A tryptophan on a helix of the target, a DUF2202 domain-containing protein from Gammaproteobacteria, is the most distinctive residue of this site. The starting nanobody surrounds it with side chains from its framework and all three complementarity-determining regions (CDRs).

Target sequence: MVILSLIFFSASTQVYAEPKNTKGNNSERNTSIANELSQDEIDSLLFMREEEKMARDVYLTQYESWNDSVFDNIATSEQEHMDAIKPLLDTYNLPDPVIDEIGAFANSELEELYNKLVEDGEASA

Starting nanobody: QLQLVESGGGLVQAGGSMRLSCAASRNIDSFISGWHRQAPGKQRELVAKIDGTDTDYADSVKGRFTISRDNTKNTVYLQMNSLKVEDTAVYYCAAASIRDFSMYWGQGTQVTVSS

Predicted structure:
């Protein structure tokens, strides 16, 4: 439990910095005791899962273009960050938003950002 | 926010030489930079890259092409010697930043090698 608490502490720090999804009328769902996630924490956790994927996918795309191991090494690091979030999703029975395809995202803002980061120059030529 | 502008392309006879230049709108010392090319009907391919003092080349151009960078002018060069008809392509200057995980491309310059 201590190890799990340390990992969760890292994720919690980022989750605290980002909660904004309160459009939902879910106050009774999220007025929870310390062991349950609020809806804002859920939304932040799902976003972080895909944000790490977005970073990995950009570096994999750069690797394809440049054939430089630095990009592959960093992409591996981003995969490790993605993998660290997965057990939290499982623990809280949250659906994993990840689509197993480079450049595909459930969150449309992240998909648009990915495309912008990798397609510049090609689309504007 | 990096702009890359190629120059130096054109028509050249096989066996000839040509130098391409790529002017960057700001300092590119921390970028991996280089040249890609796309021949008619083919996928874009990496031709040469430079990262600091480290250079690397596609096998098809090794020994004939030389990449260099002048950081005081924010310019990347591709010296192309012993040109072959197979080198005919649009040549794109490109740069990538690890820190900002961004990629930038020039508009391309046509190189045509005639027999």
């Amino acid at each position: 439990m201590v190890i799990l608490s340390l990992i969760f502490f890292s994720a919690s720090t980022q989750v605290y910095a980002e909660p904004k999804n309160t459009k939902g009328n879910n106050s009774e769902r999220n007025t929870s005791i310390a062991n349950e996630l609020s809806q804002d924490e859920i939304d932040s956790l799902l976003f972080m899962r895909e944000e790490e994927k977005m970073a990995r996918d950009v570096y994999l795309t750069q690797y394809e273009s440049w054939n430089d191991s630095v990009f592959d090494n960093i992409a591996t690091s981003e995969q490790e960050h993605m993998d660290a979030i997965k057990p939290l999703l499982d623990t809280y029975n949250l659906p994993d938003p990840v689509i197993d395809e480079i450049g595909a995202f459930a969150n449309s803002e992240l998909e648009e950002l990915y495309n912008k980061l990798v397609e510049d120059g090609e689309a504007s030529a | 926010q990096l702009q890359l502008v190629e120059s130096g392309g054109g028509l050249v006879q096989a066996g000839g030489s040509m130098r391409l230049s790529c002017a960057a709108s700001r300092n590119i010392d921390s970028f991996i930079s280089g040249w890609h090319r796309q021949a008619p009907g083919k996928q874009r391919e990496l031709v040469a890259k430079i990262d600091g003092t480290d250079t690397d080349y596609a096998d098809s151009v090794k020994g004939r092409f030389t990449i260099s960078r002048d950081n005081t002018k924010n310019t990347v060069y591709l010296q192309m010697n012993s040109l072959k008809v197979e080198d005919t392509a649009v040549y794109y200057c490109a740069a990538a930043s690890i820190r900002d995980f961004s990629m930038y491309w020039g508009q391309g310059t046509q190189v045509t090698v005639s027999s």

Residues are numbered sequentially along each chain, not by an antibody scheme, making this tryptophan target W66. All structures, and the effect of every swap, are computed predictions rather than measurements. Each mutant is made from and compared with the parent sequence, the best design up to that point.

## Mutant 1: I98F

Binder I98, in CDR3, rests against target V70, F71 and I74, and its backbone hydrogen-bonds to target Y59. Swapping it for phenylalanine is predicted to be harmless but no improvement, so the parent sequence stays. The ring keeps the same partners, and binder R44 reaches target G121. This hydrophobic patch appears to accept either side chain.

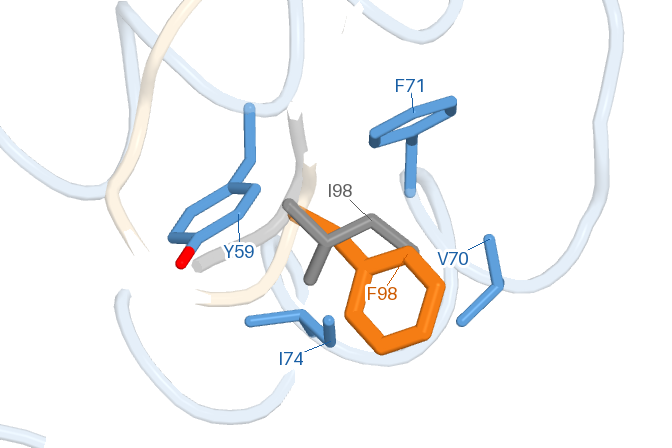
I98F beside target Y59, V70, F71 and I74, with the old side chain in gray, the new one in orange and target residues in blue. Throughout, dashed lines are the polar contacts of just the one model drawn; the text counts only contacts that most of the models share.

## Mutant 2: A95L

A95L enlarges a CDR3 residue that only grazes target W66. Predicted binding is about the same, and the swap is not kept. The mutant cannot be placed reliably on the target, so its contacts offer no explanation.

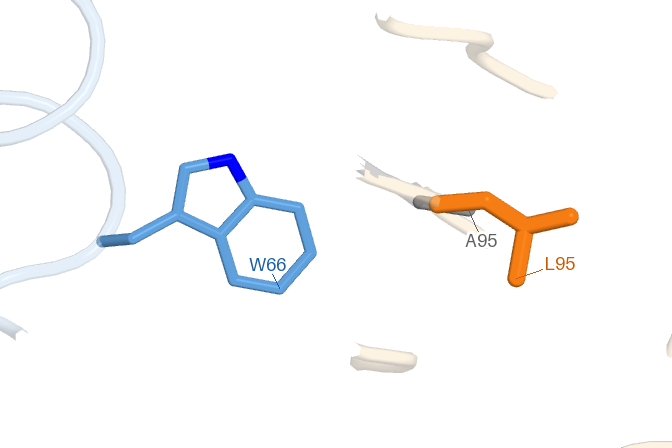
A95L near target W66.

## Mutant 3: K49D/I98M

Binder K49, in CDR2, lies against target W66, hydrogen-bonds to the backbone of target W66 and N67, and forms a salt bridge with target D68. It becomes aspartate, while binder I98, on the hydrophobic patch, becomes methionine. The pair is expected to hurt and is dropped. No dependable pose emerges. Placing an acid opposite target D68 is a plausible cause, though the two swaps are not separated.

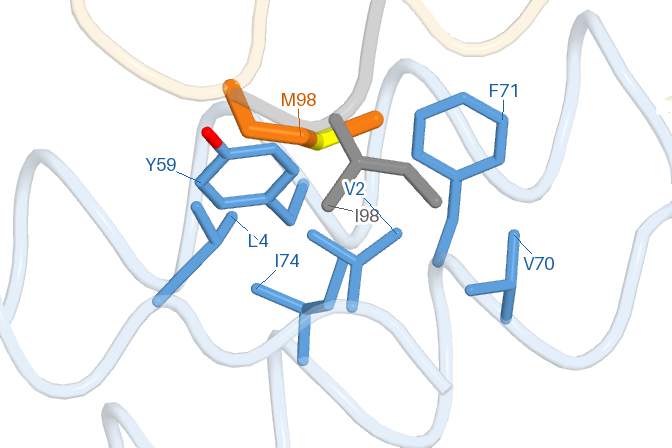
I98M with target Y59, V70, F71 and I74.

## Mutant 4: F101R

Binder F101, in CDR3, contacts target M54, V58, Y59 and L117. With arginine there, the mutant is predicted to bind much more tightly and becomes the parent sequence. The arginine lies along target A55 and Y59, binder S97 gains a backbone hydrogen bond to target Q62, and binder M103 meets target T61. The loop may settle better, and the positive charge may suit nearby target E78, although no salt bridge is modelled.

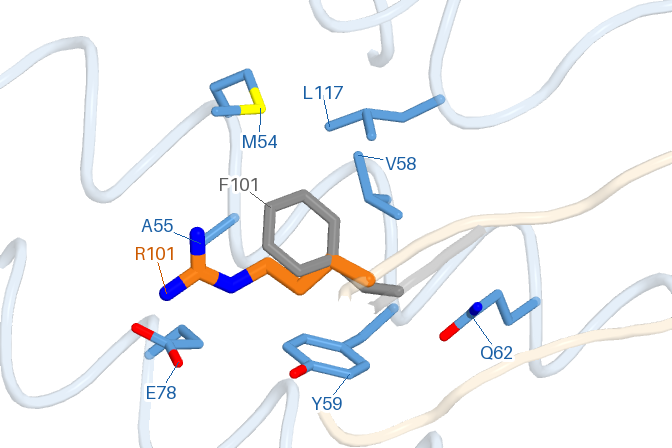
F101R among target M54, A55, V58, Y59, Q62, E78 and L117.

## Mutant 5: K49H/A94V

Both swaps alter binder residues that touch target W66: K49, which also pairs with target D68, and A94 in CDR3. Together they are predicted to be very harmful and are discarded. The binding pose is uncertain. Histidine probably cannot sustain the salt bridge, and valine may crowd the tryptophan; either could contribute.

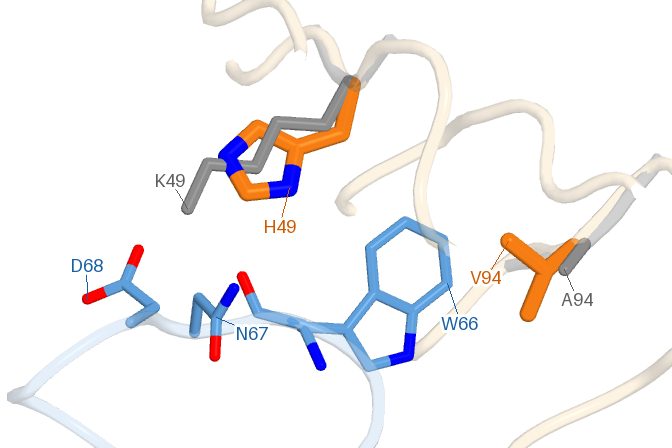
K49H/A94V laid onto the parent's pose, with target W66, N67 and D68.

## Mutant 6: R101S

R101S shortens the binder side chain lying along target A55 and Y59. The mutant is predicted to bind far more weakly, so arginine stays. Serine hydrogen-bonds to target Y59 and, through its backbone, to target Q62, but binder S97 and S102 lose their backbone bonds to that glutamine. Binder M103 shifts from target T61 to S65. The new bonds seemingly do not compensate for this rearrangement.

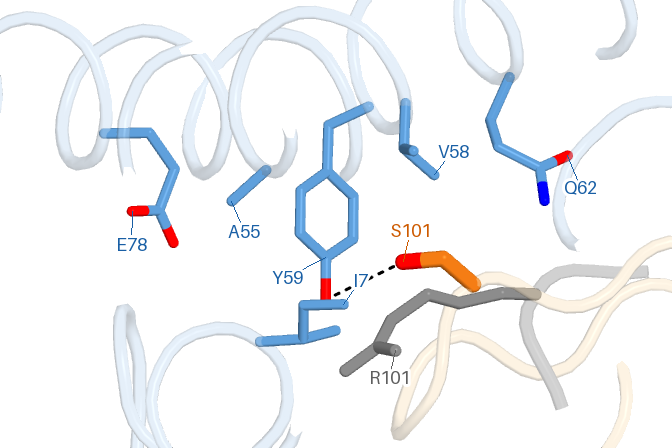
R101S with target A55, V58, Y59, Q62 and E78.

## Mutant 7: I98F

I98F recurs in the R101 background, where the binder's isoleucine touches target V70 and F71 and its backbone bonds to target Y59. The swap is expected to make little difference and is not adopted. Phenylalanine keeps these contacts and adds target I74, which suggests that greater coverage of this patch is not enough by itself.

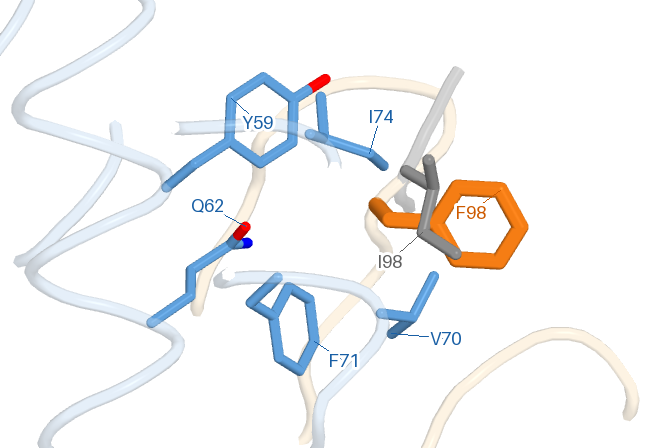
I98F with target Y59, Q62, V70, F71 and I74.

## Mutant 8: R101N

Asparagine replaces binder R101, the neighbor of target A55 and Y59. Weaker binding is predicted, and the parent sequence stands. The amide hydrogen-bonds to the backbone of target A55, and the residue contacts target V58 and Y59. A neutral polar group apparently cannot substitute for arginine's reach or charge.

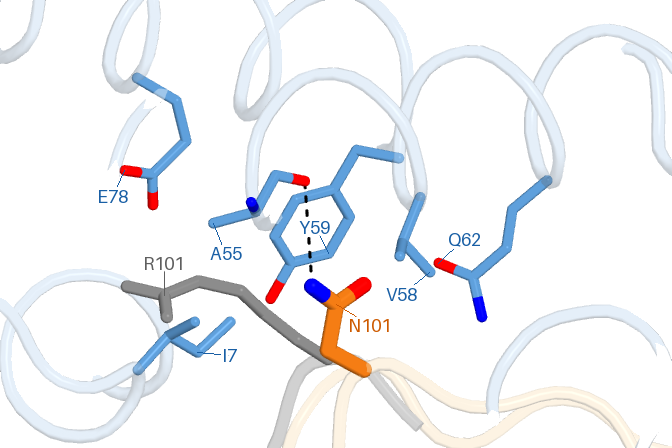
R101N near target A55, V58, Y59, Q62 and E78.

## Mutant 9: R101A

R101A leaves only a methyl group where the binder meets target A55 and Y59. This is expected to hurt and is not kept. Alanine touches only target Y59, and the backbone bond from binder S97 to target Q62 disappears. Since alanine also lacks the original ring, the earlier gain probably reflects arginine itself and not merely the removal of phenylalanine.

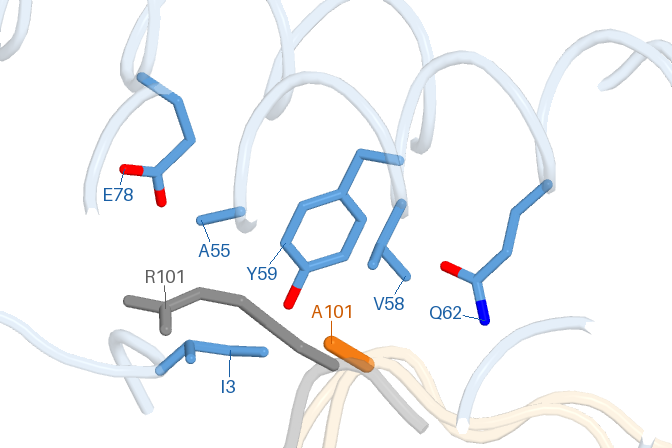
R101A beside target A55, V58, Y59, Q62 and E78.

## Mutant 10: I32M

Binder I32, in CDR1, sits against target W66 and F71. Methionine here is predicted to be helpful and joins the parent sequence. It keeps both contacts and adds target D68. Binder I98 regains target I74, and binder D51 no longer lies close to the like-charged target D68. The unbranched side chain may fit better and indirectly ease that repulsion.

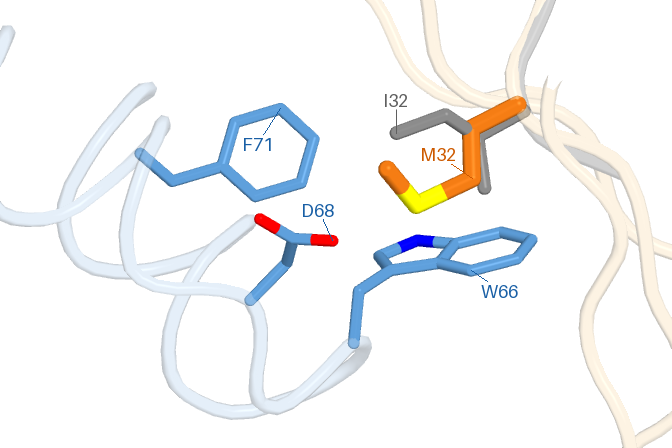
I32M with target W66, D68 and F71.

## Mutant 11: S97D

S97D puts an acid at a CDR3 position whose backbone bonds to target Q62. The mutant is predicted to bind more weakly and is set aside. Aspartate finds no consistent partner, and binder I98 loses target I74, although the backbone of binder R101 now bonds to target Q62. Serine may help hold the loop in shape.

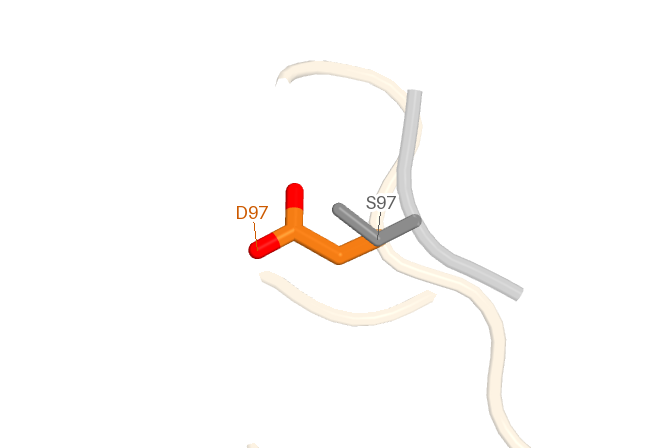
S97D, with no target residue near enough to be drawn.

## Mutant 12: K49H

K49H alone replaces the binder lysine that lies against target W66, bonds to its backbone and pairs with target D68. The swap is expected to hurt badly, so lysine remains. The mutant has no reliable pose. Shorter and mostly uncharged, histidine likely forfeits the salt bridge, and this swap could account for mutant 5 without A94V.

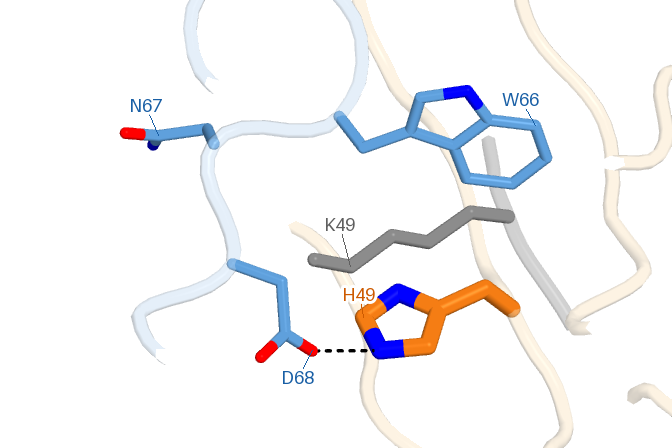
K49H near target W66, N67 and D68.

## Mutant 13: S102T/M103Q

In CDR3, binder S102 makes a backbone hydrogen bond to target Q62, while binder M103 touches target Q62 and V118 and bonds backbone to backbone with target L117. The double swap is predicted to tighten binding and is carried forward. Those contacts persist, and glutamine adds hydrogen bonds to target S65 and W66. An amide of roughly methionine's length plausibly suits these polar groups, but its contribution cannot be separated from threonine's.

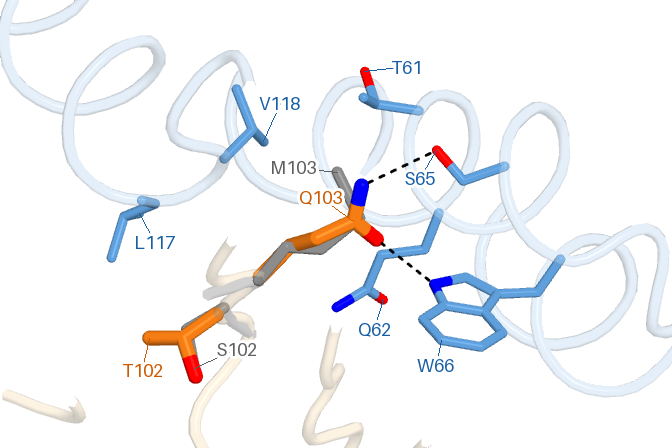
S102T/M103Q among target Q62, S65, W66, L117 and V118.

## Mutant 14: K49W

K49W puts a bulky aromatic ring where the binder's lysine engages target W66 and D68. Much weaker binding is predicted, and the parent sequence is unchanged. The complex cannot be modelled with confidence. Like aspartate and histidine, tryptophan lacks the flexible, positively charged side chain that this position seems to need.

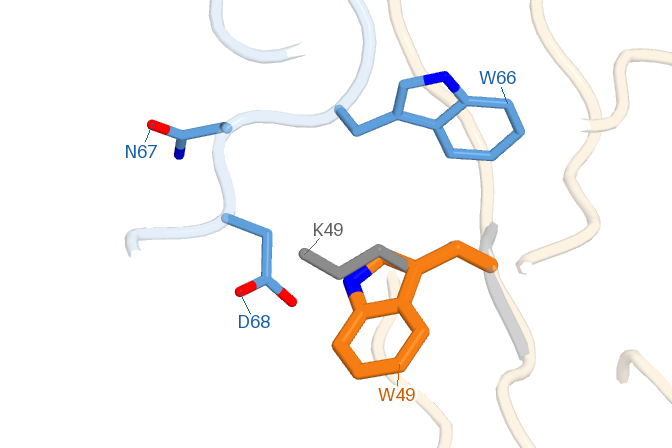
K49W laid onto the parent's pose, with target W66, N67 and D68.

## Mutant 15: R101F/Q103M

Two binder residues revert: R101, beside target A55 and Y59, and Q103, whose partners include target S65 and W66. The combination is predicted to be very harmful and is rejected. Phenylalanine spreads over target V2, M54, A55, V58, Y59 and L117, but the hydrogen bonds of the glutamine side chain vanish, as does the bond from binder S97 to target Q62. Broader hydrophobic contact apparently cannot replace these polar interactions, though each swap's share is unknown.

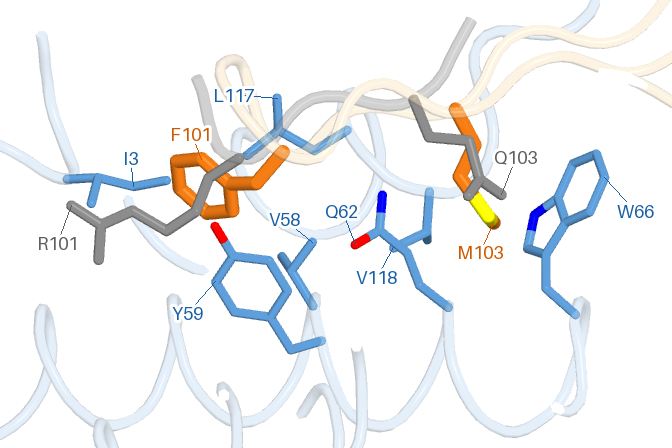
R101F/Q103M with target V58, Y59, Q62, W66, L117 and V118.

## Mutant 16: G34A/T102V

Binder G34, in CDR1, just brushes target W66, and the backbone of binder T102 bonds to target Q62. Swapping both is expected to hurt greatly, and neither swap is kept. Alanine now contacts target W66, and valine keeps the backbone bond while adding target L117. Despite new hydrogen bonds elsewhere, binder H36 and K49 stop packing against the tryptophan, and binder S97 loses target Q62. The added methyl may displace the tryptophan's neighbors, or threonine's hydroxyl may matter.

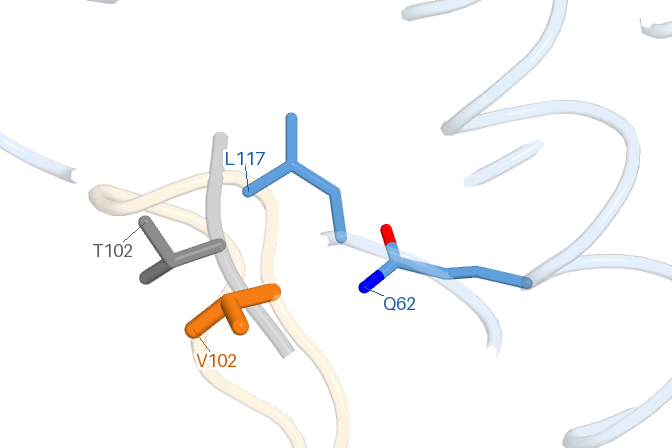
T102V beside target Q62 and L117.

## Mutant 17: A94W

A94W greatly enlarges a binder residue nestled against target W66. The mutant is predicted to bind much more weakly and is dropped. The nanobody adopts a different pose, in which the new tryptophan has no stable target contact. The original arrangement probably has no room for it.

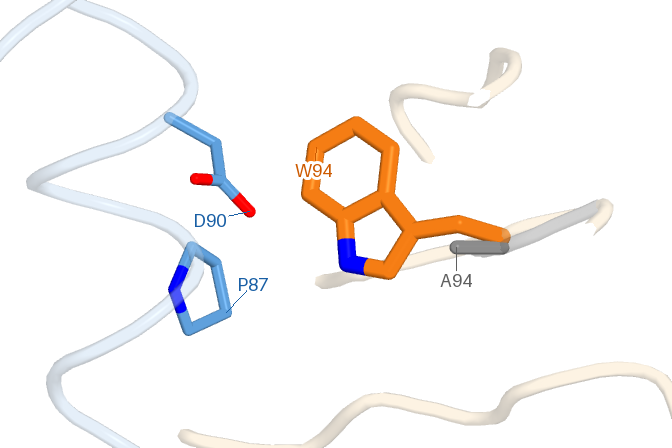
A94W near target P87 and D90, with the parent binder laid onto the mutant's pose.

## Final design and site preferences

The best design carries I32M/F101R/S102T/M103Q. It is predicted to bind much more tightly than the starting nanobody, with moderate confidence in the modelled interface.

Final nanobody: QLQLVESGGGLVQAGGSMRLSCAASRNIDSFMSGWHRQAPGKQRELVAKIDGTDTDYADSVKGRFTISRDNTKNTVYLQMNSLKVEDTAVYYCAAASIRDRTQYWGQGTQVTVSS

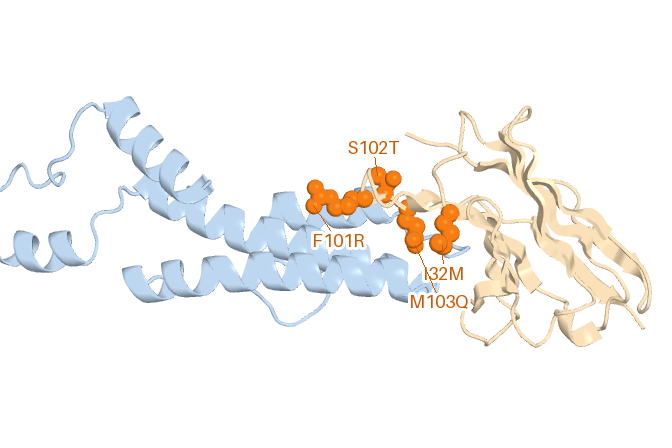
The final complex, with the target in pale blue, the binder in pale orange and side chains that differ from the start as orange spheres.

The predictions favor a binder that encloses target W66 with M32, H36, L46, K49, A94 and A96, while its CDR3 backbone hydrogen-bonds to target Y59, Q62 and L117. On the binder, they favor lysine at 49 to pair with target D68, flexible methionine at 32, and arginine at 101 over phenylalanine, serine, asparagine or alanine. Threonine at 102 and a hydrogen-bonding glutamine at 103 are favored as a pair, and position 98 accepts either isoleucine or phenylalanine against the hydrophobic patch. The changes predicted to be worth avoiding are loss of the long, positive side chain at 49 or 101, aspartate at 97, a large ring at 94, and the combination G34A/T102V.